Side chains at the interface of a nanobody and a plasmid stabilization protein

The target was a bacterial plasmid stabilization system protein: MKVIFLKSFLSDIKKVKDKGLKSRIKKLILEIEAAKSLEEITGVKKMRGYSIAYRIRMGDYRLGLYKETDCVELARFLKRNDIYKVFPK

The starting binder was a nanobody (VHH): QLQLVETGGGLVKPGGSLRLSCVVSGFTSGGYIMAWVRQAPGKELEWVSSIILVLDVPQYEDSVKGRFTISTDNAKNTLYLQMSSLKPEDTAVYYCARLRMDDIFADDNHWGQGTQVTVSS

Here is the predicted structure of the unmutated complex.
Amino acid sequence: MKVIFLKSFLSDIKKVKDKGLKSRIKKLILEIEAAKSLEEITGVKKMRGYSIAYRIRMGDYRLGLYKETDCVELARFLKRNDIYKVFPK
Amino acid sequence: QLQLVETGGGLVKPGGSLRLSCVVSGFTSGGYIMAWVRQAPGKELEWVSSIILVLDVPQYEDSVKGRFTISTDNAKNTLYLQMSSLKPEDTAVYYCARLRMDDIFADDNHWGQGTQVTVSS
């Protein structure tokens, strides 16, 4: 699937300093790019009450994304206690 | 003030190789993506390749996958595009850009002046 990086996601990952966490995020992005559908991704859930909003679990972190017709928009990458204050909008 | 300077263009025969360099100087807090964008004569700007700086995640336009490699050298503040198996349709001015988001048409992007690549017999 084609991946688009939203400004909010890029801002979130700029704060990540841990090399191990960066490597895990990179691996997840590559998995999303290789996947035919989001349902192939371990830890994915559709957000209740939203038509295109999903999150993917990564330890204490959540990757928030929107599934469009022909792409996936990466929106937020925050700890689980923080992400649901700002995602989805 | 951010400055981007491209070098490494030139004339090369089909099947040949070139390495483009983009030296980045100055500072901005807002750019997260480095990209290569090209413009062939009489054509619109075409995105070629990008790299997500924090994650080192490369992306490629379909026609260059397997032939071009984007990379960075943080010690030299330099972005590279290694071009291999060059074709006449790769002939263009190649621009280096620093993007705030995944959009080459955004008005807050920073651009170099470009380097000419010509692939001809």

The site combined a target strand, Val3 to Phe5, with helical surfaces where the hydrophobic Leu10, Ile13, Ile25 and Ile29 lay among Lys7, Lys14, Lys22 and Lys26. The nanobody reached it with its loops CDR1, CDR2 and CDR3. Numbering here runs sequentially along each chain and follows no antibody scheme.

Each round made one or more swaps in the best design so far, the incumbent. All structures and outcomes came from computational prediction, and none was confirmed by experiment.

Round 1 tried V54K/L55T in CDR2. Val54 lay against the target's Ile13, Lys14 and Lys22, and Leu55 against its Ile13, Lys22 and Ile25. The pair scored below the incumbent. No reliable binding geometry emerged, but adding positive charge near lysines and shrinking a hydrophobic side chain were both plausible costs.

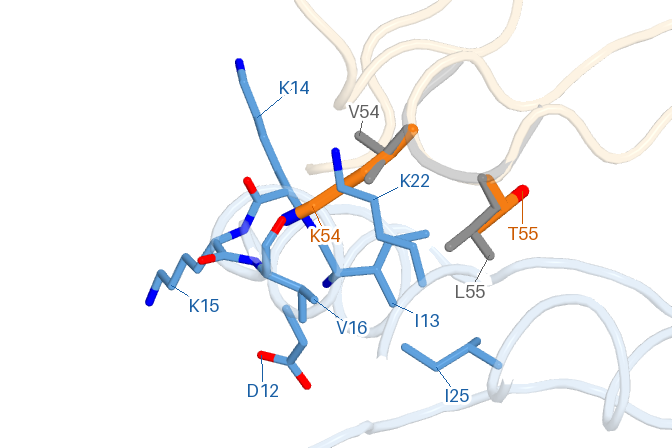
V54K/L55T overlaid on the earlier pose near target Ile13, Lys14, Lys22 and Ile25, with old side chains gray, new ones orange and target residues blue. Only one of the repeated predictions is pictured each time, with dashes for its possible hydrogen bonds; the text counts only contacts that most of the models share.

Round 2 combined D56G/D102Y. The backbone of CDR2's Asp56 hydrogen bonded to target Lys26, while CDR3's Asp102 rested on target Ile4 and Phe5. Predicted affinity fell, and the variant's placement was uncertain. Glycine may have loosened its loop, or tyrosine may have crowded the strand.

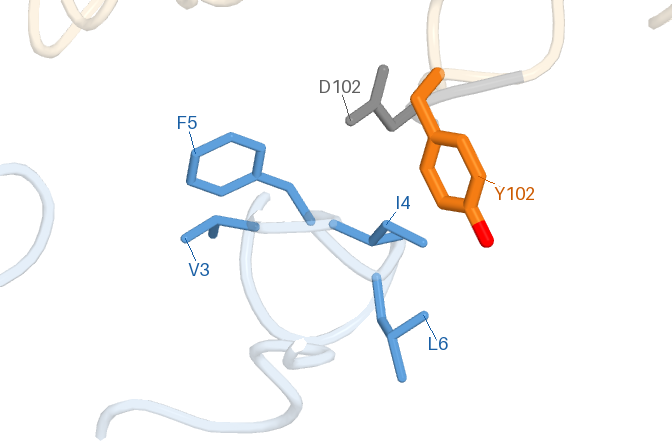
D102Y beside target Val3, Ile4, Phe5 and Leu6.

In round 3, I52L altered a CDR2 residue that touched target Phe5. The calculation disfavored it and gave no dependable pose. Leucine is as large as isoleucine but branches farther from the backbone, so shape probably mattered here.

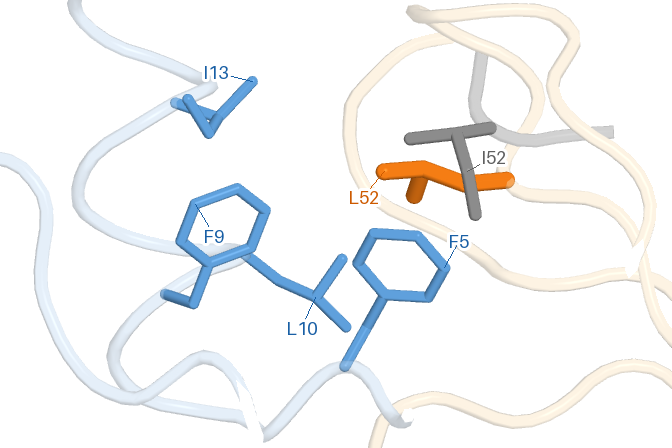
I52L with target Phe5, Phe9, Leu10 and Ile13.

Round 4 made the single swap D102S, replacing the aspartate that lay on target Ile4 and Phe5. Predicted affinity rose, and this design became the incumbent. Ser102 kept the Ile4 contact and hydrogen bonded to the backbone of Phe5 through both its own backbone and its hydroxyl. Elsewhere, binder Met101 gained contact with target Leu6, and binder Asp108 formed a salt bridge with target Lys7. A small, neutral hydrogen bonder apparently let CDR3 settle along the strand.

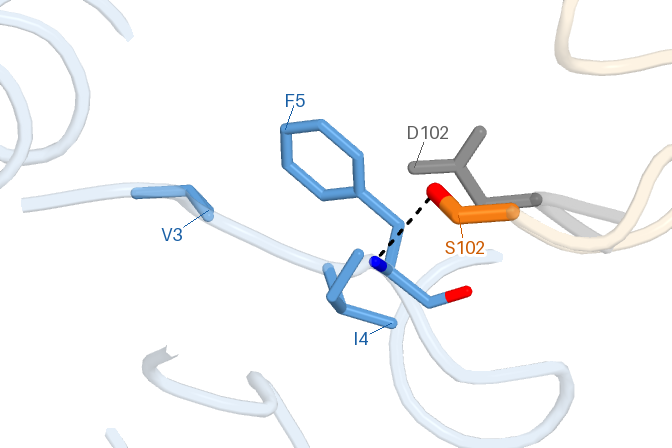
D102S alongside target Val3, Ile4 and Phe5.

Round 5 introduced V54Q in CDR2, where the valine now leaned on target Lys22. The variant scored far below the incumbent and could not be placed with confidence. Lysine has a hydrocarbon stem beneath its charged tip, which may suit a compact valine better than a longer, polar glutamine.

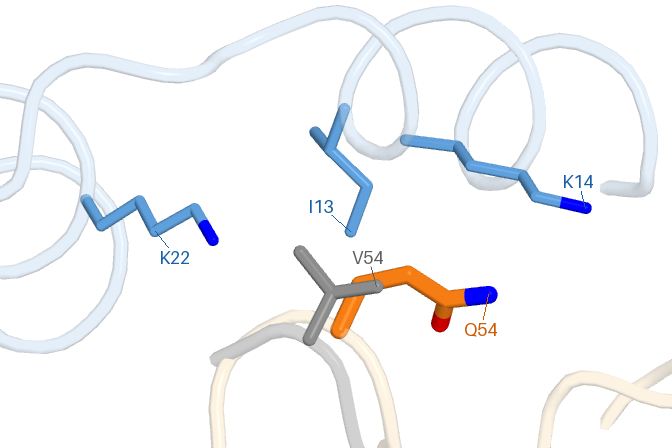
V54Q near target Ile13, Lys14 and Lys22.

Round 6 tested S102L, exchanging the serine that touched target Ile4 and bonded to the Phe5 backbone. Predicted affinity was much lower. The new contacts were unresolved, but leucine has no hydroxyl, and its bulk could have held the backbones apart.

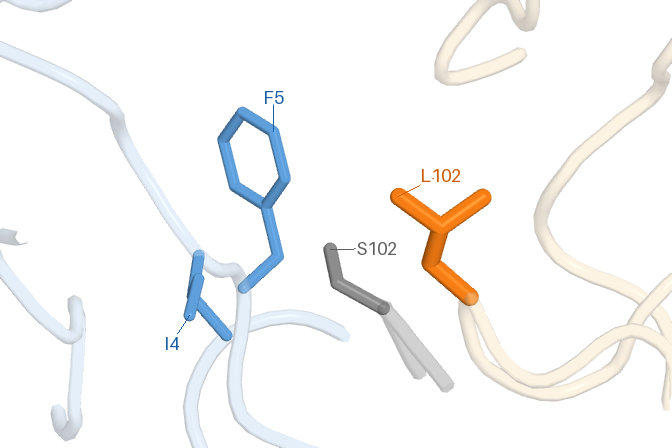
S102L next to target Ile4 and Phe5.

Round 7 moved one position along CDR3 with M101L. The methionine lay against target Leu6 and Lys7. This swap was expected to reduce affinity greatly, and it yielded no trustworthy pose. A slender, flexible methionine may have fitted where a branched leucine could not.

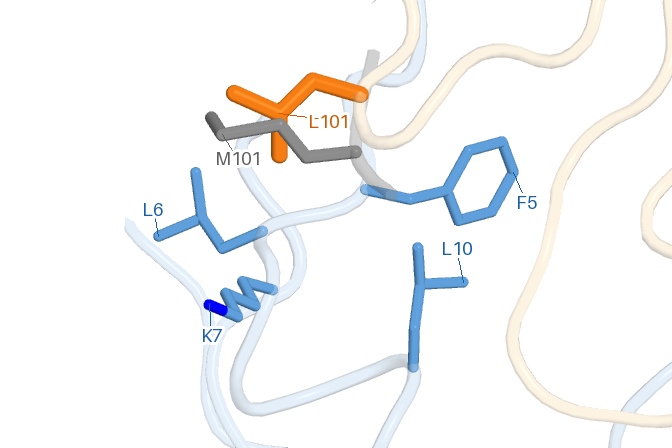
M101L among target Phe5, Leu6, Lys7 and Leu10.

Round 8 turned to CDR1 with Y32W, at a tyrosine that only grazed target Lys14 in the incumbent. Predicted affinity fell sharply, leaving the binding geometry uncertain. So light a contact did not explain the loss, though tryptophan's larger ring may have been hard to accommodate.

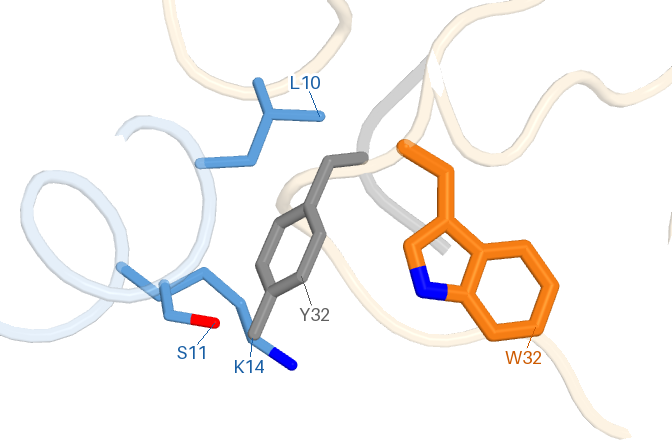
Y32W facing target Leu10, Ser11 and Lys14.

Round 9 tried Y32H, putting a smaller ring in place of the same tyrosine at the edge of target Lys14. It scored below the incumbent, again without a reliable pose, although the loss was milder than with tryptophan. With larger and smaller rings both disfavored, tyrosine's particular shape or hydroxyl seemed to count.

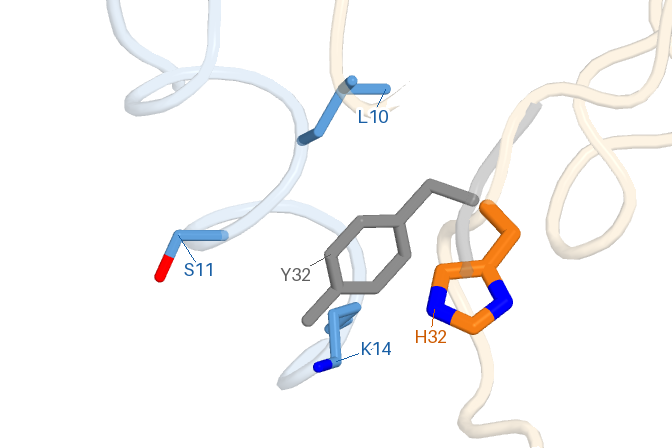
Y32H with target Leu10, Ser11 and Lys14.

Round 10 paired V54W/S102G, changing the valine on target Lys22 and the serine bonded to target Phe5. The calculation strongly disfavored the combination and left its contacts undetermined. Tryptophan may have been too bulky, and glycine gave up the serine hydroxyl, but their effects could not be separated.

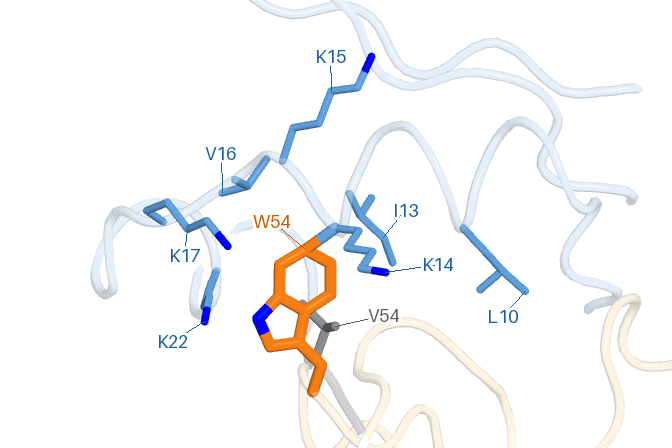
V54W near target Ile13, Lys14, Val16 and Lys22.

In round 11, L55Y replaced the CDR2 leucine nestled among target Ile13, Lys22 and Ile25. Predicted affinity was far lower, with no convincing placement. This patch may prefer a medium aliphatic side chain to a long ring with a polar tip, a reading also compatible with the paired threonine swap in round 1.

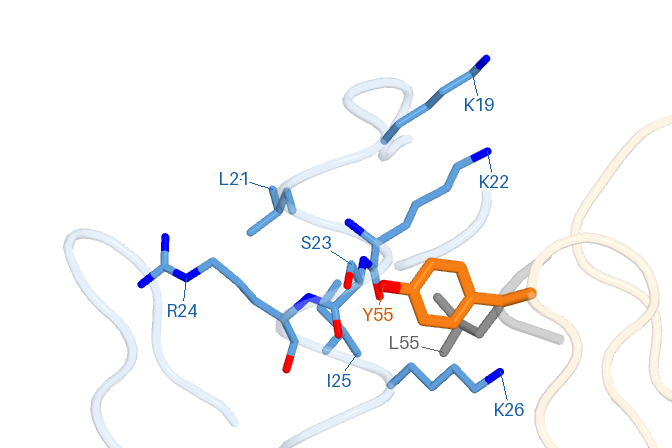
L55Y overlaid on the earlier pose beside target Lys22, Ile25 and Lys26.

Round 12 made Q59Y in CDR2. The glutamine touched target Phe5 and hydrogen bonded to the target's Val3 backbone and Glu33. The variant scored far below the incumbent. Its pose was unreliable, but tyrosine probably could not reproduce the bonds of an amide, which donates and accepts through separate atoms.

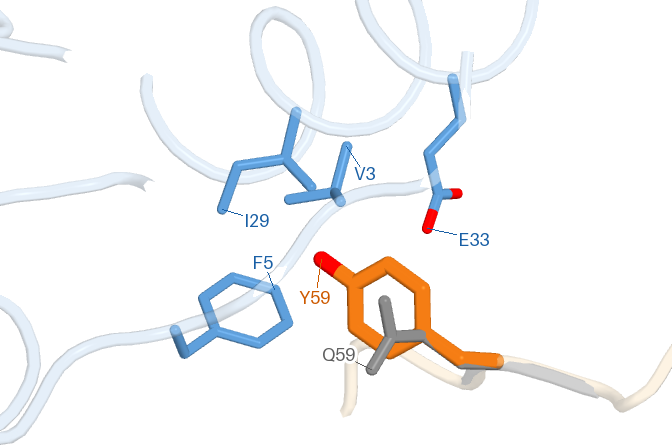
Q59Y overlaid on the earlier pose with target Val3, Phe5, Ile29 and Glu33.

Round 13 brought I52V/V57L, both in CDR2. Ile52 sat against target Phe5, and Val57 against target Lys26 and Ile29. Predicted affinity rose substantially, and both swaps were carried forward. Val52 still met Phe5, while Leu57 kept the old partners and also reached target Phe5 and Leu30. A salt bridge from binder Asp56 to target Lys26 was lost. Leucine may have filled the hydrophobic surface more completely as valine made room, though neither swap was tested alone.

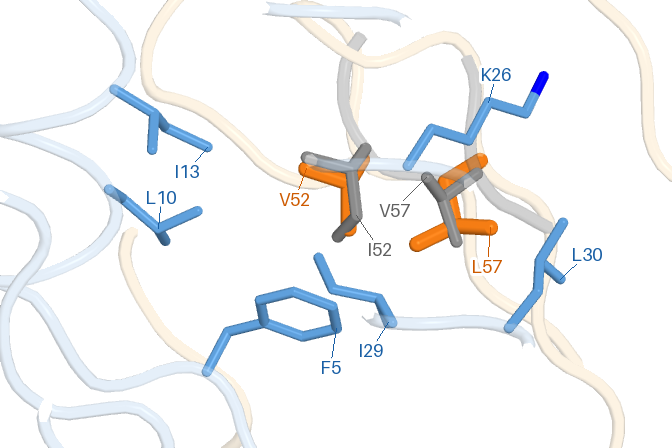
I52V/V57L among target Phe5, Lys26, Ile29 and Leu30.

Round 14 tested R100N in CDR3, where the arginine lay against target Lys7. The swap was expected to enhance affinity and joined the incumbent. Asn100 only brushed target Lys7 and Leu10, so the benefit likely came from removing a positive charge beside a lysine.

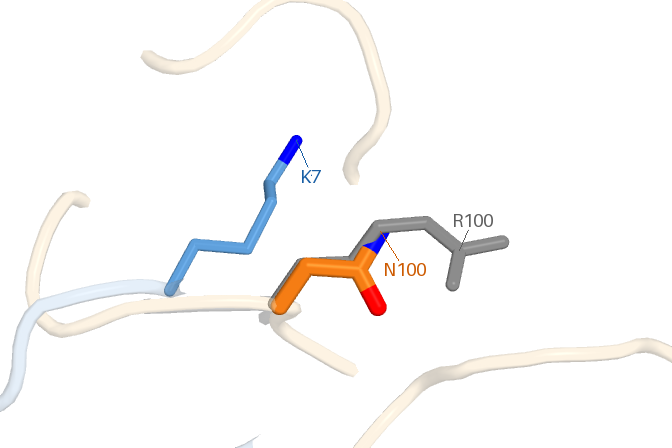
R100N beside target Lys7.

Round 15 applied I33T to the CDR1 isoleucine resting on target Leu10. Predicted affinity fell steeply. Thr33 scarcely reached Leu10, and contacts shifted elsewhere. Binder Val54 moved its packing from target Lys22 to Lys14 while gaining a backbone hydrogen bond to Lys22. Binder Gln59 lost its bond to target Val3, and binder Ser102 lost contact with target Ile4. The isoleucine's hydrophobic contact may have helped hold all three loops in register.

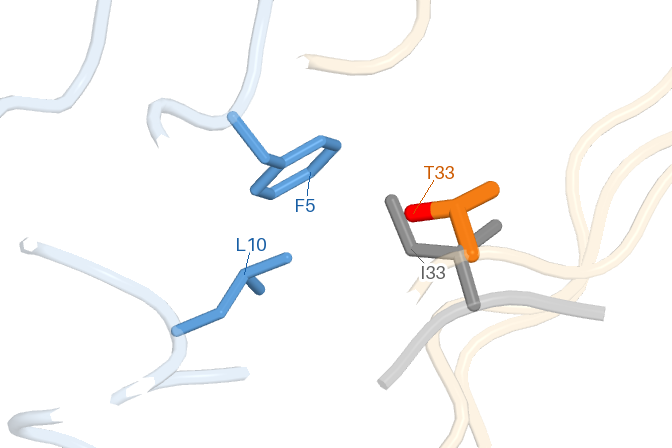
I33T with target Phe5 and Leu10.

Round 16 combined L57Q/D108E. CDR2's Leu57 lay across target Lys26, Ile29 and Leu30, and CDR3's Asp108 made the salt bridge with target Lys7. The pair was heavily disfavored by the calculation, and no dependable pose emerged. A polar amide on a hydrophobic patch was one possible cause, and a longer acid misaligning the salt bridge was another.

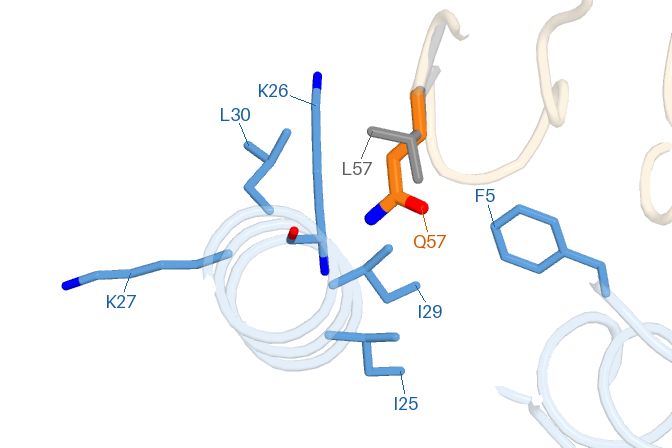
L57Q overlaid on the earlier pose near target Phe5, Lys26, Ile29 and Leu30.

The best design overall was the incumbent from round 14, which carried I52V/V57L/R100N/D102S and scored far above the start, with a confidently predicted interface: QLQLVETGGGLVKPGGSLRLSCVVSGFTSGGYIMAWVRQAPGKELEWVSSIVLVLDLPQYEDSVKGRFTISTDNAKNTLYLQMSSLKPEDTAVYYCARLNMSDIFADDNHWGQGTQVTVSS

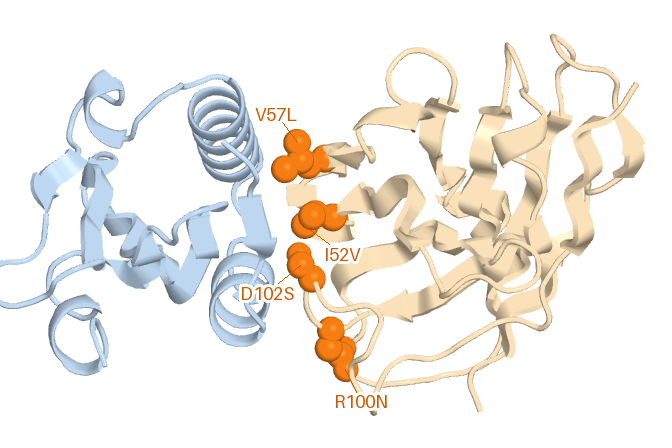
The whole final complex, with the target pale blue, the binder pale orange and the I52V/V57L/R100N/D102S side chains as orange spheres.

For this target, the predictions favor a binder with closely fitted aliphatic side chains. These are Ile33 on target Leu10, Val54 and Leu55 around target Ile13 and Lys22, and the pairing of Val52 on target Phe5 with Leu57 on target Lys26, Ile29 and Leu30. They also favor keeping Met101 against target Leu6 and Lys7, and Tyr32, which in the best design lay across target Leu10, Ser11 and Lys14.

Along the target strand, the preferred side chains can hydrogen bond to backbone: a small serine at binder position 102 for Phe5, and glutamine at 59 for Val3. Near target Lys7, the predictions favor neutral asparagine over arginine at binder position 100, with Asp108 supplying the opposite charge. They argue against polar replacements at the hydrophobic contacts, extra bulk at binder positions 32, 55, 59 and 102, and assuming that similar residues are interchangeable, since even leucine for isoleucine or methionine lowered predicted affinity.